How can a small protein hold on to a surface where a few nonpolar side chains lie among many charged ones? This site on a bacterial DUF1569 domain-containing protein poses that problem: covering the oily patches also brings the binder up against acids and bases that need water or a suitable partner.

The target sequence: MKRRQFVKTSLATGAGIIGIGAGTFLLIEDSSKDSLTVDLALRKLDKLSHENFLNIGEWDPYQIFTHCAQSIEFSMSEFPEHKSKFFKRTVGKLAFSIFASKGKMTHGLNEPIPSAPELTKGLDAMIALNRLKKSLIEFDCYQGTLAPHFAYGELTKDEYEIAHVMHLYNHLQEIKS

The starting design, a 79-residue minibinder with two helices: HHHHLTPEEQEEEEQEERDMRGFRRLKRLATMIRIAKARARKAGADGSPAAQKLFAALIARIMKLNAKKNKLRKELLKM

The two are predicted to dock like this:
Amino acid sequence: MKRRQFVKTSLATGAGIIGIGAGTFLLIEDSSKDSLTVDLALRKLDKLSHENFLNIGEWDPYQIFTHCAQSIEFSMSEFPEHKSKFFKRTVGKLAFSIFASKGKMTHGLNEPIPSAPELTKGLDAMIALNRLKKSLIEFDCYQGTLAPHFAYGELTKDEYEIAHVMHLYNHLQEIKS
Amino acid sequence: HHHHLTPEEQEEEEQEERDMRGFRRLKRLATMIRIAKARARKAGADGSPAAQKLFAALIARIMKLNAKKNKLRKELLKM
């Protein structure tokens, strides 16, 4: 096992220039448990229980599941608002490459998708969880044109699967059983 | 020596048969899901209004089959 000093990189928030290219020395996570496929993501979601949801961050479970579902749904239609072309070609592309090489996002952000429908608090988390599971199954079977990601730009189907699953797993850390 | 099974050994064999039936049913559900996904992918590539309607119906079927499979898997793991 190699250990490297890590310079933290804050990405996907749209907050100006990020320390792109700074070396990352993060310890490699146990990727055998966090395989980045829709099938394993669905199995992880199937183990969740409404009675075991604990909020750690500002969003409740309904908001978290809805946010993840929106991201997946927009990839098959269109994101309502995009970062600049320059941002996507530079900061966004590099951020995705770094996250994909590590197999996880290293920073959780409670920021809604720009101009997406509002995330209402206090609604039934199981409704949003079912919506999220549906969106994952739809994406897994989707063969049409994928919309450019609002921050990462154009992604292939395989890259989008990685992006969606990493995004989901990052937010699932905000829910404890 | 199978002709001299104790009551306890007979119950173990019957439990193993029940378990095997459960696993065969899981495998059938997994096959049904795989086939439905293949059909959904074909419909999604077509893009016609009829194919879009079929795609939505197949997604709903896959969700129902996944729910059945997950329920059965949980029941088998209780054993």
């Amino acid at each position: 096992m190699k250990r490297r000093q890590f310079v933290k990189t804050s990405l996907a928030t749209g907050a100006g220039i990020i320390g792109i290219g700074a070396g990352t020395f993060l310890l490699i996570e146990d990727s055998s448990k966090d395989s980045l496929t829709v099938d394993l993501a669905l199995r992880k979601l199937d183990k969740l229980s409404h009675e075991n949801f604990l909020n750690i961050g500002e969003w409740d479970p309904y908001q978290i599941f809805t946010h993840c579902a929106q991201s997946i749904e927009f990839s098959m239609s269109e994101f309502p608002e995009h970062k600049s072309k320059f941002f996507k070609r530079t900061v966004g592309k590099l951020a995705f490459s770094i996250f994909a090489s590590k197999g996880k996002m290293t920073h959780g952000l409670n920021e809604p998708i720009p101009s997406a429908p509002e995330l209402t608090k206090g609604l039934d988390a199981m409704i949003a969880l079912n919506r999220l599971k549906k969106s994952l199954i739809e994406f897994d079977c989707y063969q049409g044109t994928l919309a450019p990601h609002f921050a990462y730009g154009e992604l292939t189907k395989d890259e989008y699967e990685i992006a969606h699953v990493m995004h989901l797993y990052n937010h699932l850390q905000e829910i404890k059983s | 020596h199978h002709h001299h099974l104790t009551p306890e050994e007979q119950e173990e064999e019957e439990q193993e048969e029940r378990d095997m039936r459960g696993f065969r049913r899981l495998k059938r559900l997994a096959t049904m899901i795989r086939i439905a996904k293949a059909r959904a992918r074909k419909a999604g590539a077509d893009g016609s209004p009829a194919a879009q309607k079929l795609f939505a119906a197949l997604i709903a079927r896959i969700m129902k089959l996944n729910a059945k499979k997950n329920k059965l898997r949980k029941e088998l793991l209780k054993m």

All structures and outcomes here are computed predictions about the interface, and none is measured. Each trial makes one substitution in the baseline, the best binder so far, and is compared with it.

## Trial 1: R73Q

What does R73Q, in helix 2, do? Predicted affinity is far lower. Binder R73 sits near the target's R43, so removing a positive charge might seem helpful, yet the glutamine variant cannot be placed reliably on the target. That contact does not explain the loss.

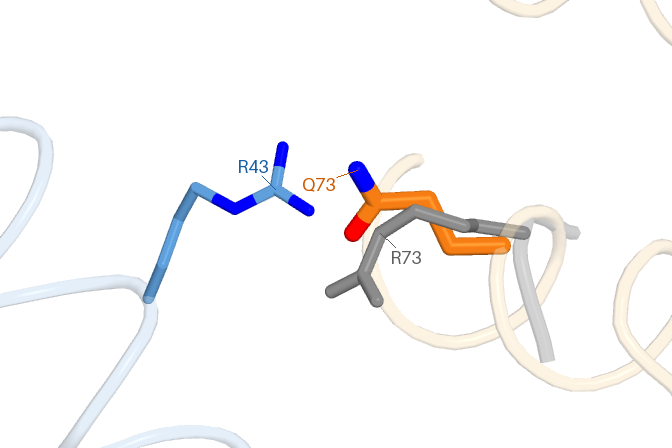
R73Q near target R43, with the old side chain gray, the new one orange and target residues blue. These views use one predicted model apiece and draw its polar contacts as dashes; some don't hold up in repeat predictions, and the text doesn't count them.

## Trial 2: F55I

How does F55I, also in helix 2, fare? The modelled interaction gets much weaker. Binder F55 rests against target E138 and C141, whereas isoleucine leaves no dependable binding arrangement. The broad ring probably covers a surface that a smaller, branched chain cannot.

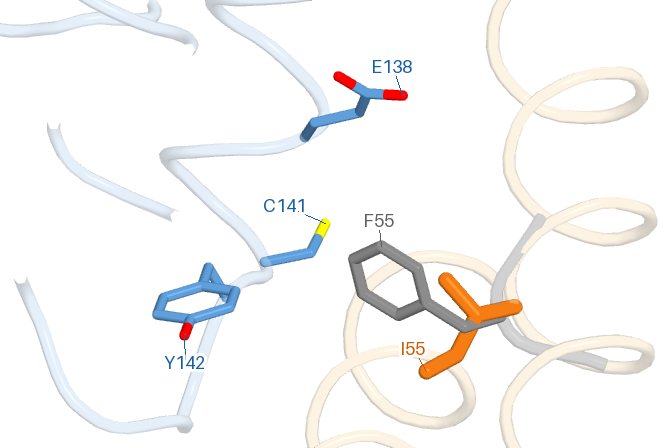
F55I, overlaid on the earlier pose, with target E138, C141 and Y142.

## Trial 3: N66Y

What follows from N66Y in helix 2? Predicted affinity increases. Asparagine only grazes target I137; tyrosine lies against L42 and I137 and hydrogen-bonds to D39 as the binder shifts. A nonpolar ring tipped with a hydroxyl seems to suit this mixed patch. N66Y joins the baseline.

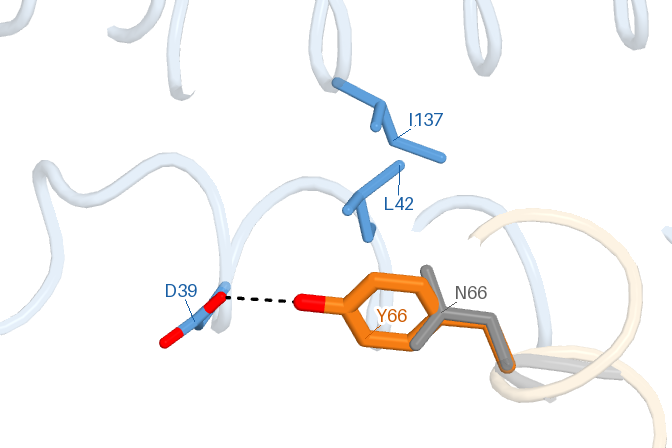
N66Y in the new pose, with target D39, L42 and I137.

## Trial 4: R41E

What if R41E reverses a charge in helix 1? The variant is predicted to bind more weakly. Arginine forms a salt bridge with target D140 and a hydrogen bond to its backbone. Glutamate gives these up, though it still touches C141 and Q143 and hydrogen-bonds to Q143. Losing the D140 pairing is the likely cost.

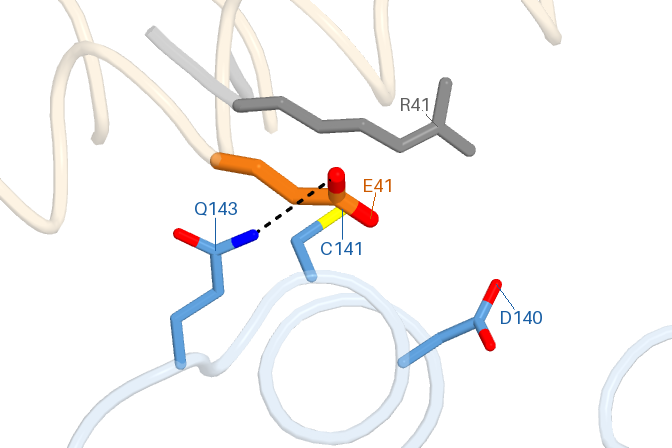
R41E with target D140, C141 and Q143.

## Trial 5: M20R

How does the design respond to M20R in helix 1? Predicted affinity is essentially unchanged. The binder moves, but neither side chain makes a lasting contact with the target, which may be why the added charge matters little. The baseline keeps M20.

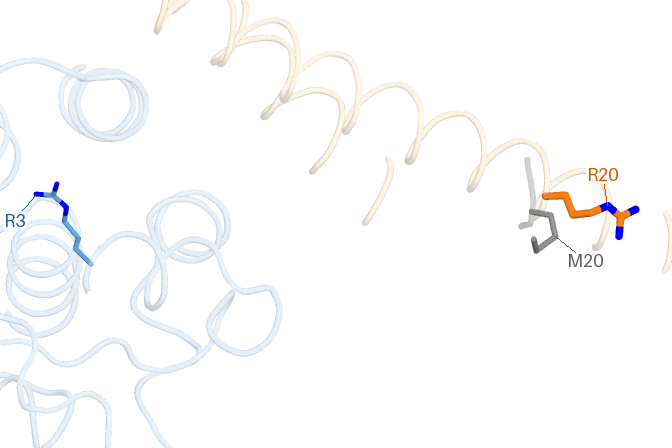
M20R with target R3.

## Trial 6: R41N

What does a neutral amide do in R41N? Predicted affinity decreases sharply. The binder shifts, and asparagine touches target Q143 but loses arginine's contacts with D140 and C141. Since the longer glutamate retains C141 and costs less despite its negative charge, reach appears to matter alongside charge.

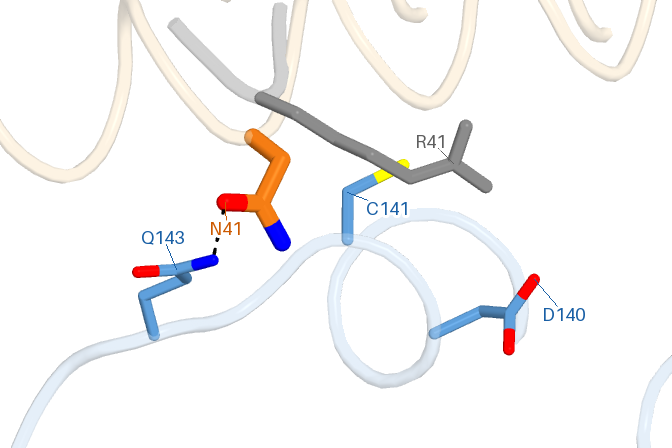
R41N with target D140, C141 and Q143.

## Trial 7: L77V

What comes of L77V, near the end of helix 2? The modelled interaction is about as strong as before. Leucine leans on target K8, while the shorter valine finds no consistent partner in a shifted pose. That contact seems to contribute little, and L77 stays.

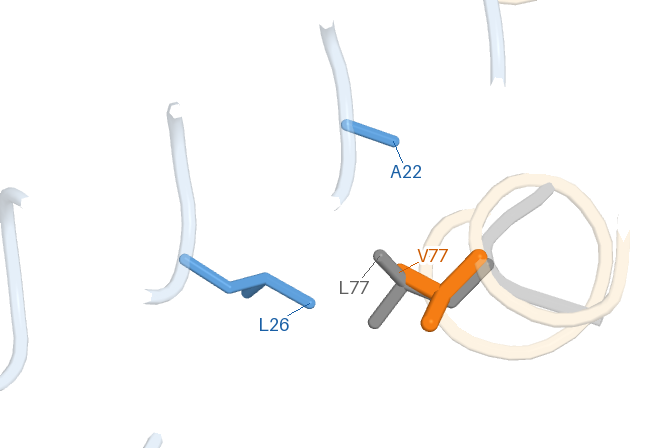
L77V in the new pose, with target A22 and L26.

## Trial 8: Y66E

What happens when Y66E swaps a ring for an acid? Predicted affinity is lower. Glutamate merely brushes target I137, losing tyrosine's packing against L42 and its hydrogen bond to D39. A carboxylate is plausibly a poor match for both the nonpolar residues and the aspartate.

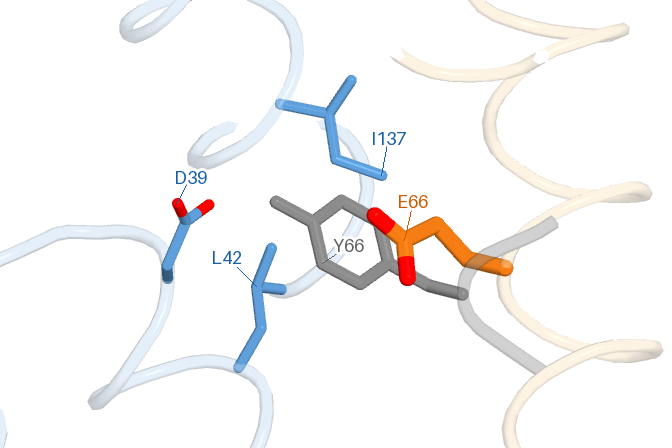
Y66E with target D39, L42 and I137.

## Trial 9: A40L

What is the effect of A40L in helix 1? The design is predicted to bind far more weakly. Alanine sits against target C141, and with leucine no convincing complex emerges. There is probably little room here for more than a methyl group.

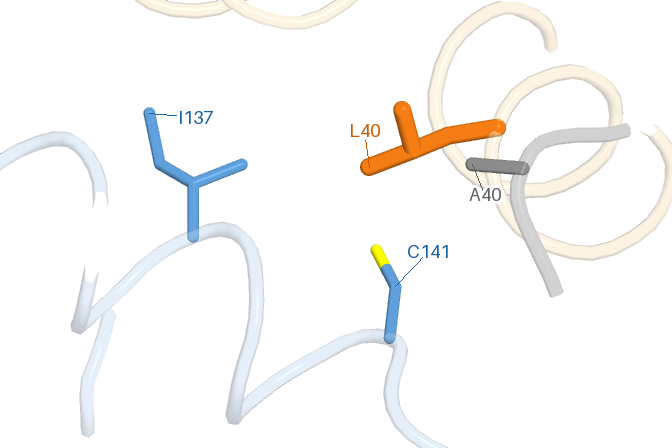
A40L with target I137 and C141.

## Trial 10: L76F

How does L76F, late in helix 2, compare? The modelled interaction gets weaker. Leucine skims target L11, while phenylalanine has no stable contact. The binder repositions, and its K69 gains a salt bridge with target E29, so the contacts offer no clear reason for the decline.

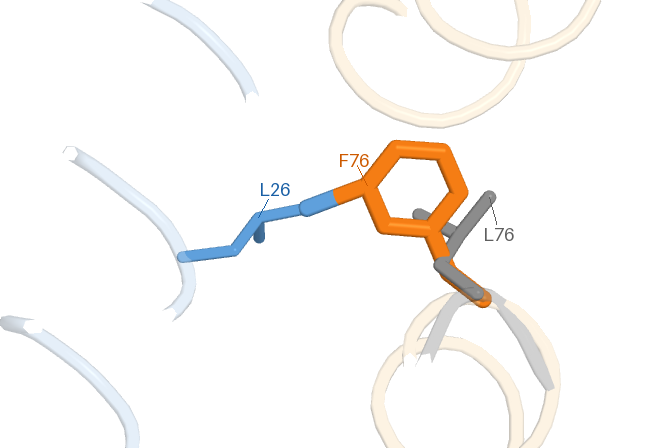
L76F in the new pose, with target L26.

## Trial 11: M63Y

What does M63Y bring to helix 2? Predicted affinity decreases. Methionine lies against target K134 and I137. Tyrosine keeps those neighbors, adds N130 and K133, and hydrogen-bonds to N130. The extra contacts do not account for the result, although the accompanying shift may mean that a rigid ring fits less easily than a flexible chain.

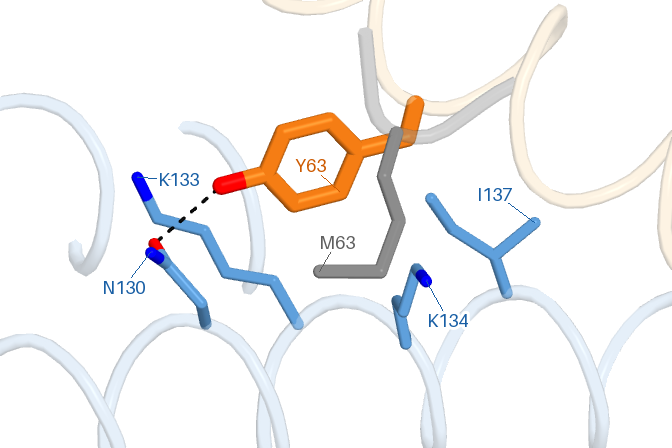
M63Y with target N130, K133, K134 and I137.

## Trial 12: R73Y

Where does R73Y lead? Predicted affinity is much lower. Tyrosine removes the like-charge pairing with target R43 and makes only glancing contact with it in an altered pose. Both uncharged replacements fare badly, suggesting that arginine supplies something this contact does not reveal.

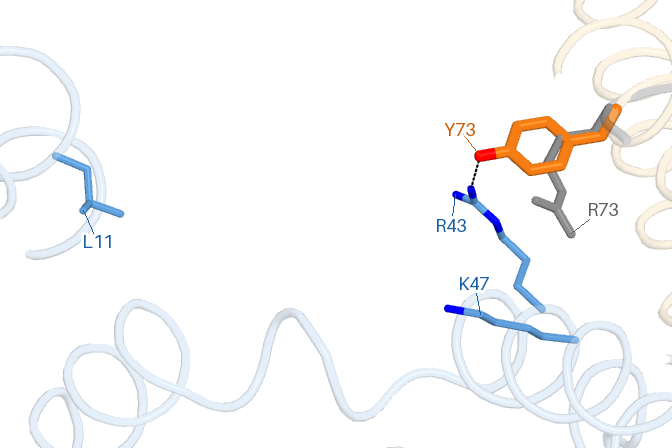
R73Y with target L11, R43 and K47.

## Trial 13: F23I

What about F23I in helix 1? Predicted affinity holds roughly level. Phenylalanine lightly touches target L11, whereas isoleucine settles against V7 and I17. This looks like an even exchange of nonpolar contacts, and the baseline retains F23.

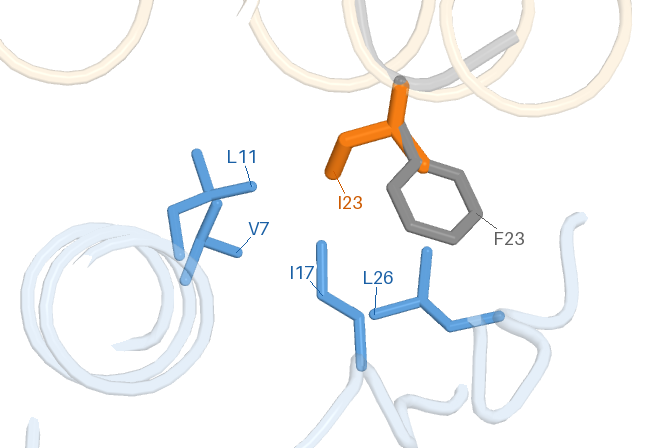
F23I with target V7, L11, I17 and L26.

## Trial 14: Y66L

How does an aliphatic side chain perform in Y66L? The modelled interaction becomes far weaker. Tyrosine engages target D39, L42 and I137, but the leucine variant has no well-defined placement. Nonpolar character alone appears insufficient; the ring, its hydroxyl or both probably matter.

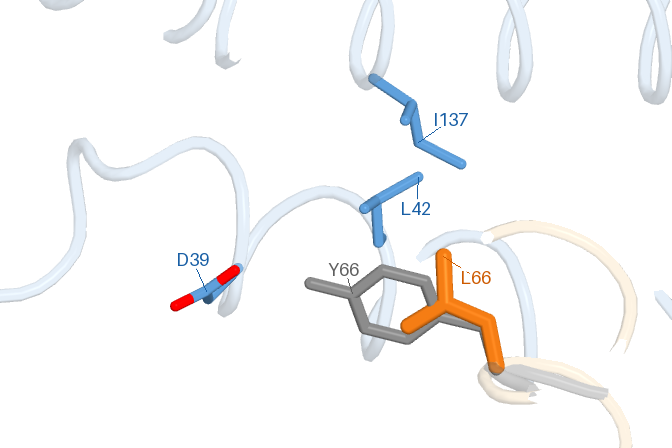
Y66L, overlaid on the earlier pose, with target D39, L42 and I137.

## Trial 15: K37M

What results from K37M in helix 1? Predicted affinity decreases steeply. Lysine forms salt bridges with target D39 and D140 and touches C141. Methionine instead meets K134, I137 and E138. As the pose changes, binder R41 loses its bonds to target D140, and binder F55 leaves target C141. The lysine's charge may therefore hold this whole region in register.

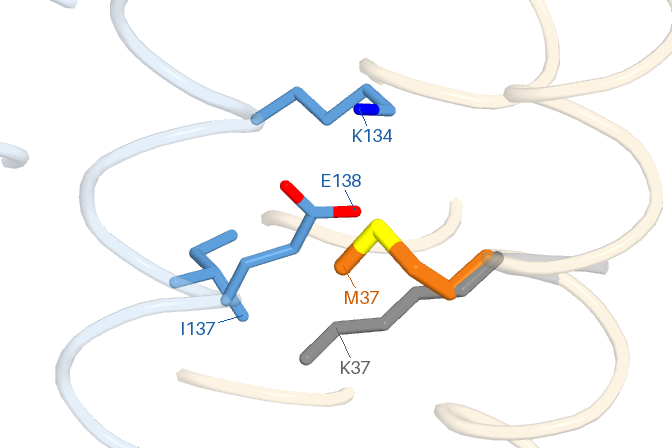
K37M in the new pose, with target K134, I137 and E138.

## Trial 16: G44H

What does G44H do in helix 1? The variant is predicted to bind more tightly. Glycine has no regular partner, while histidine lies against the target's loop residues Y142 and Q143 and hydrogen-bonds to the Q143 backbone, apparently recruiting unused surface. In the adjusted pose, binder A45 also meets Q143, and binder K74 bonds to the backbone of target D46. G44H is carried forward.

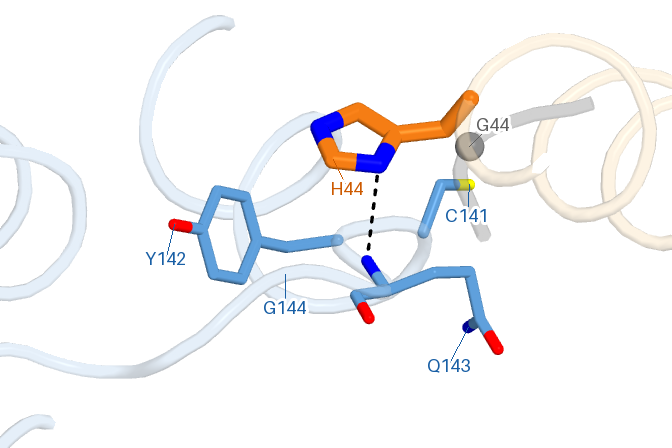
G44H with target C141, Y142, Q143 and G144.

## Trial 17: K74E

What if K74E reverses a charge in helix 2? Predicted affinity is higher. Lysine forms a salt bridge with target D46, hydrogen-bonds to its backbone and to H50, and touches K47. Glutamate keeps only the contact with K47, whose charge may suit it better.

The binder also moves: its Q15, M20 and F23 gain contacts with target R4, F25 and V7, respectively, while its K37 loses the bridge to target D39 and its Y66 leaves target I137. The benefit may come from this wider rearrangement, since the local contacts alone do not explain it. K74E is kept.

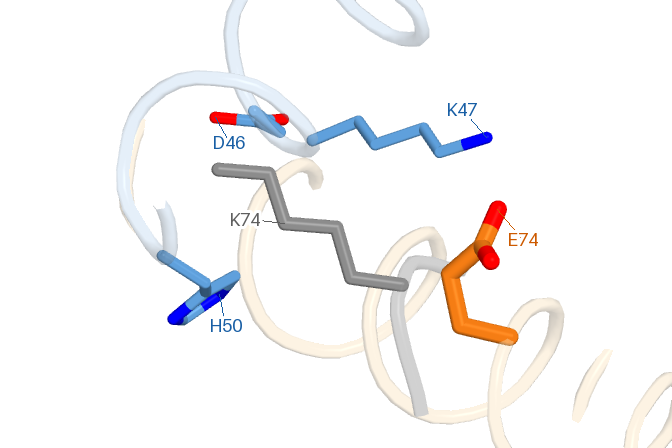
K74E with target D46, K47 and H50.

## What this target wants

The best design carries N66Y/G44H/K74E and is predicted to bind far more tightly than the start.

Its sequence: HHHHLTPEEQEEEEQEERDMRGFRRLKRLATMIRIAKARARKAHADGSPAAQKLFAALIARIMKLYAKKNKLREELLKM

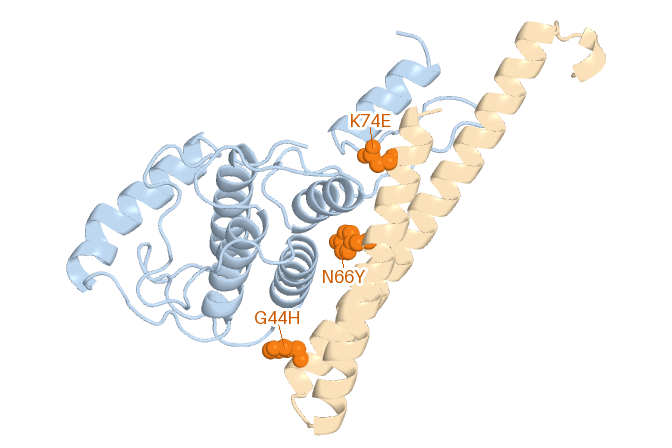
The final complex, with the target pale blue, the binder pale orange and the side chains of N66Y/G44H/K74E as orange spheres.

The predictions favor a binder centered on the target's stretch from I137 to Q143. Binder K37 and R41 offer long, positive side chains to target D140. Around target I137 and C141, the binder does best with a small residue at 40, an aromatic ring at 55 and methionine rather than tyrosine at 63; its I59 and I62 also pack here but are untested.

On either side of that core, the predictions favor histidine at binder position 44 against the target loop, and tyrosine at 66 for target D39 and L42. They prefer glutamate to lysine at binder position 74, beside target K47. They also favor arginine at 73, which in the final complex bridges to target E29, a possible reason for its value.

The changes to avoid, by these predictions, are removing the positive charge at binder positions 37, 41 or 73, replacing the rings at 55 or 66, and adding bulk at 40, 63 or 76. Positions 20, 23 and 77 tolerate the substitutions tried.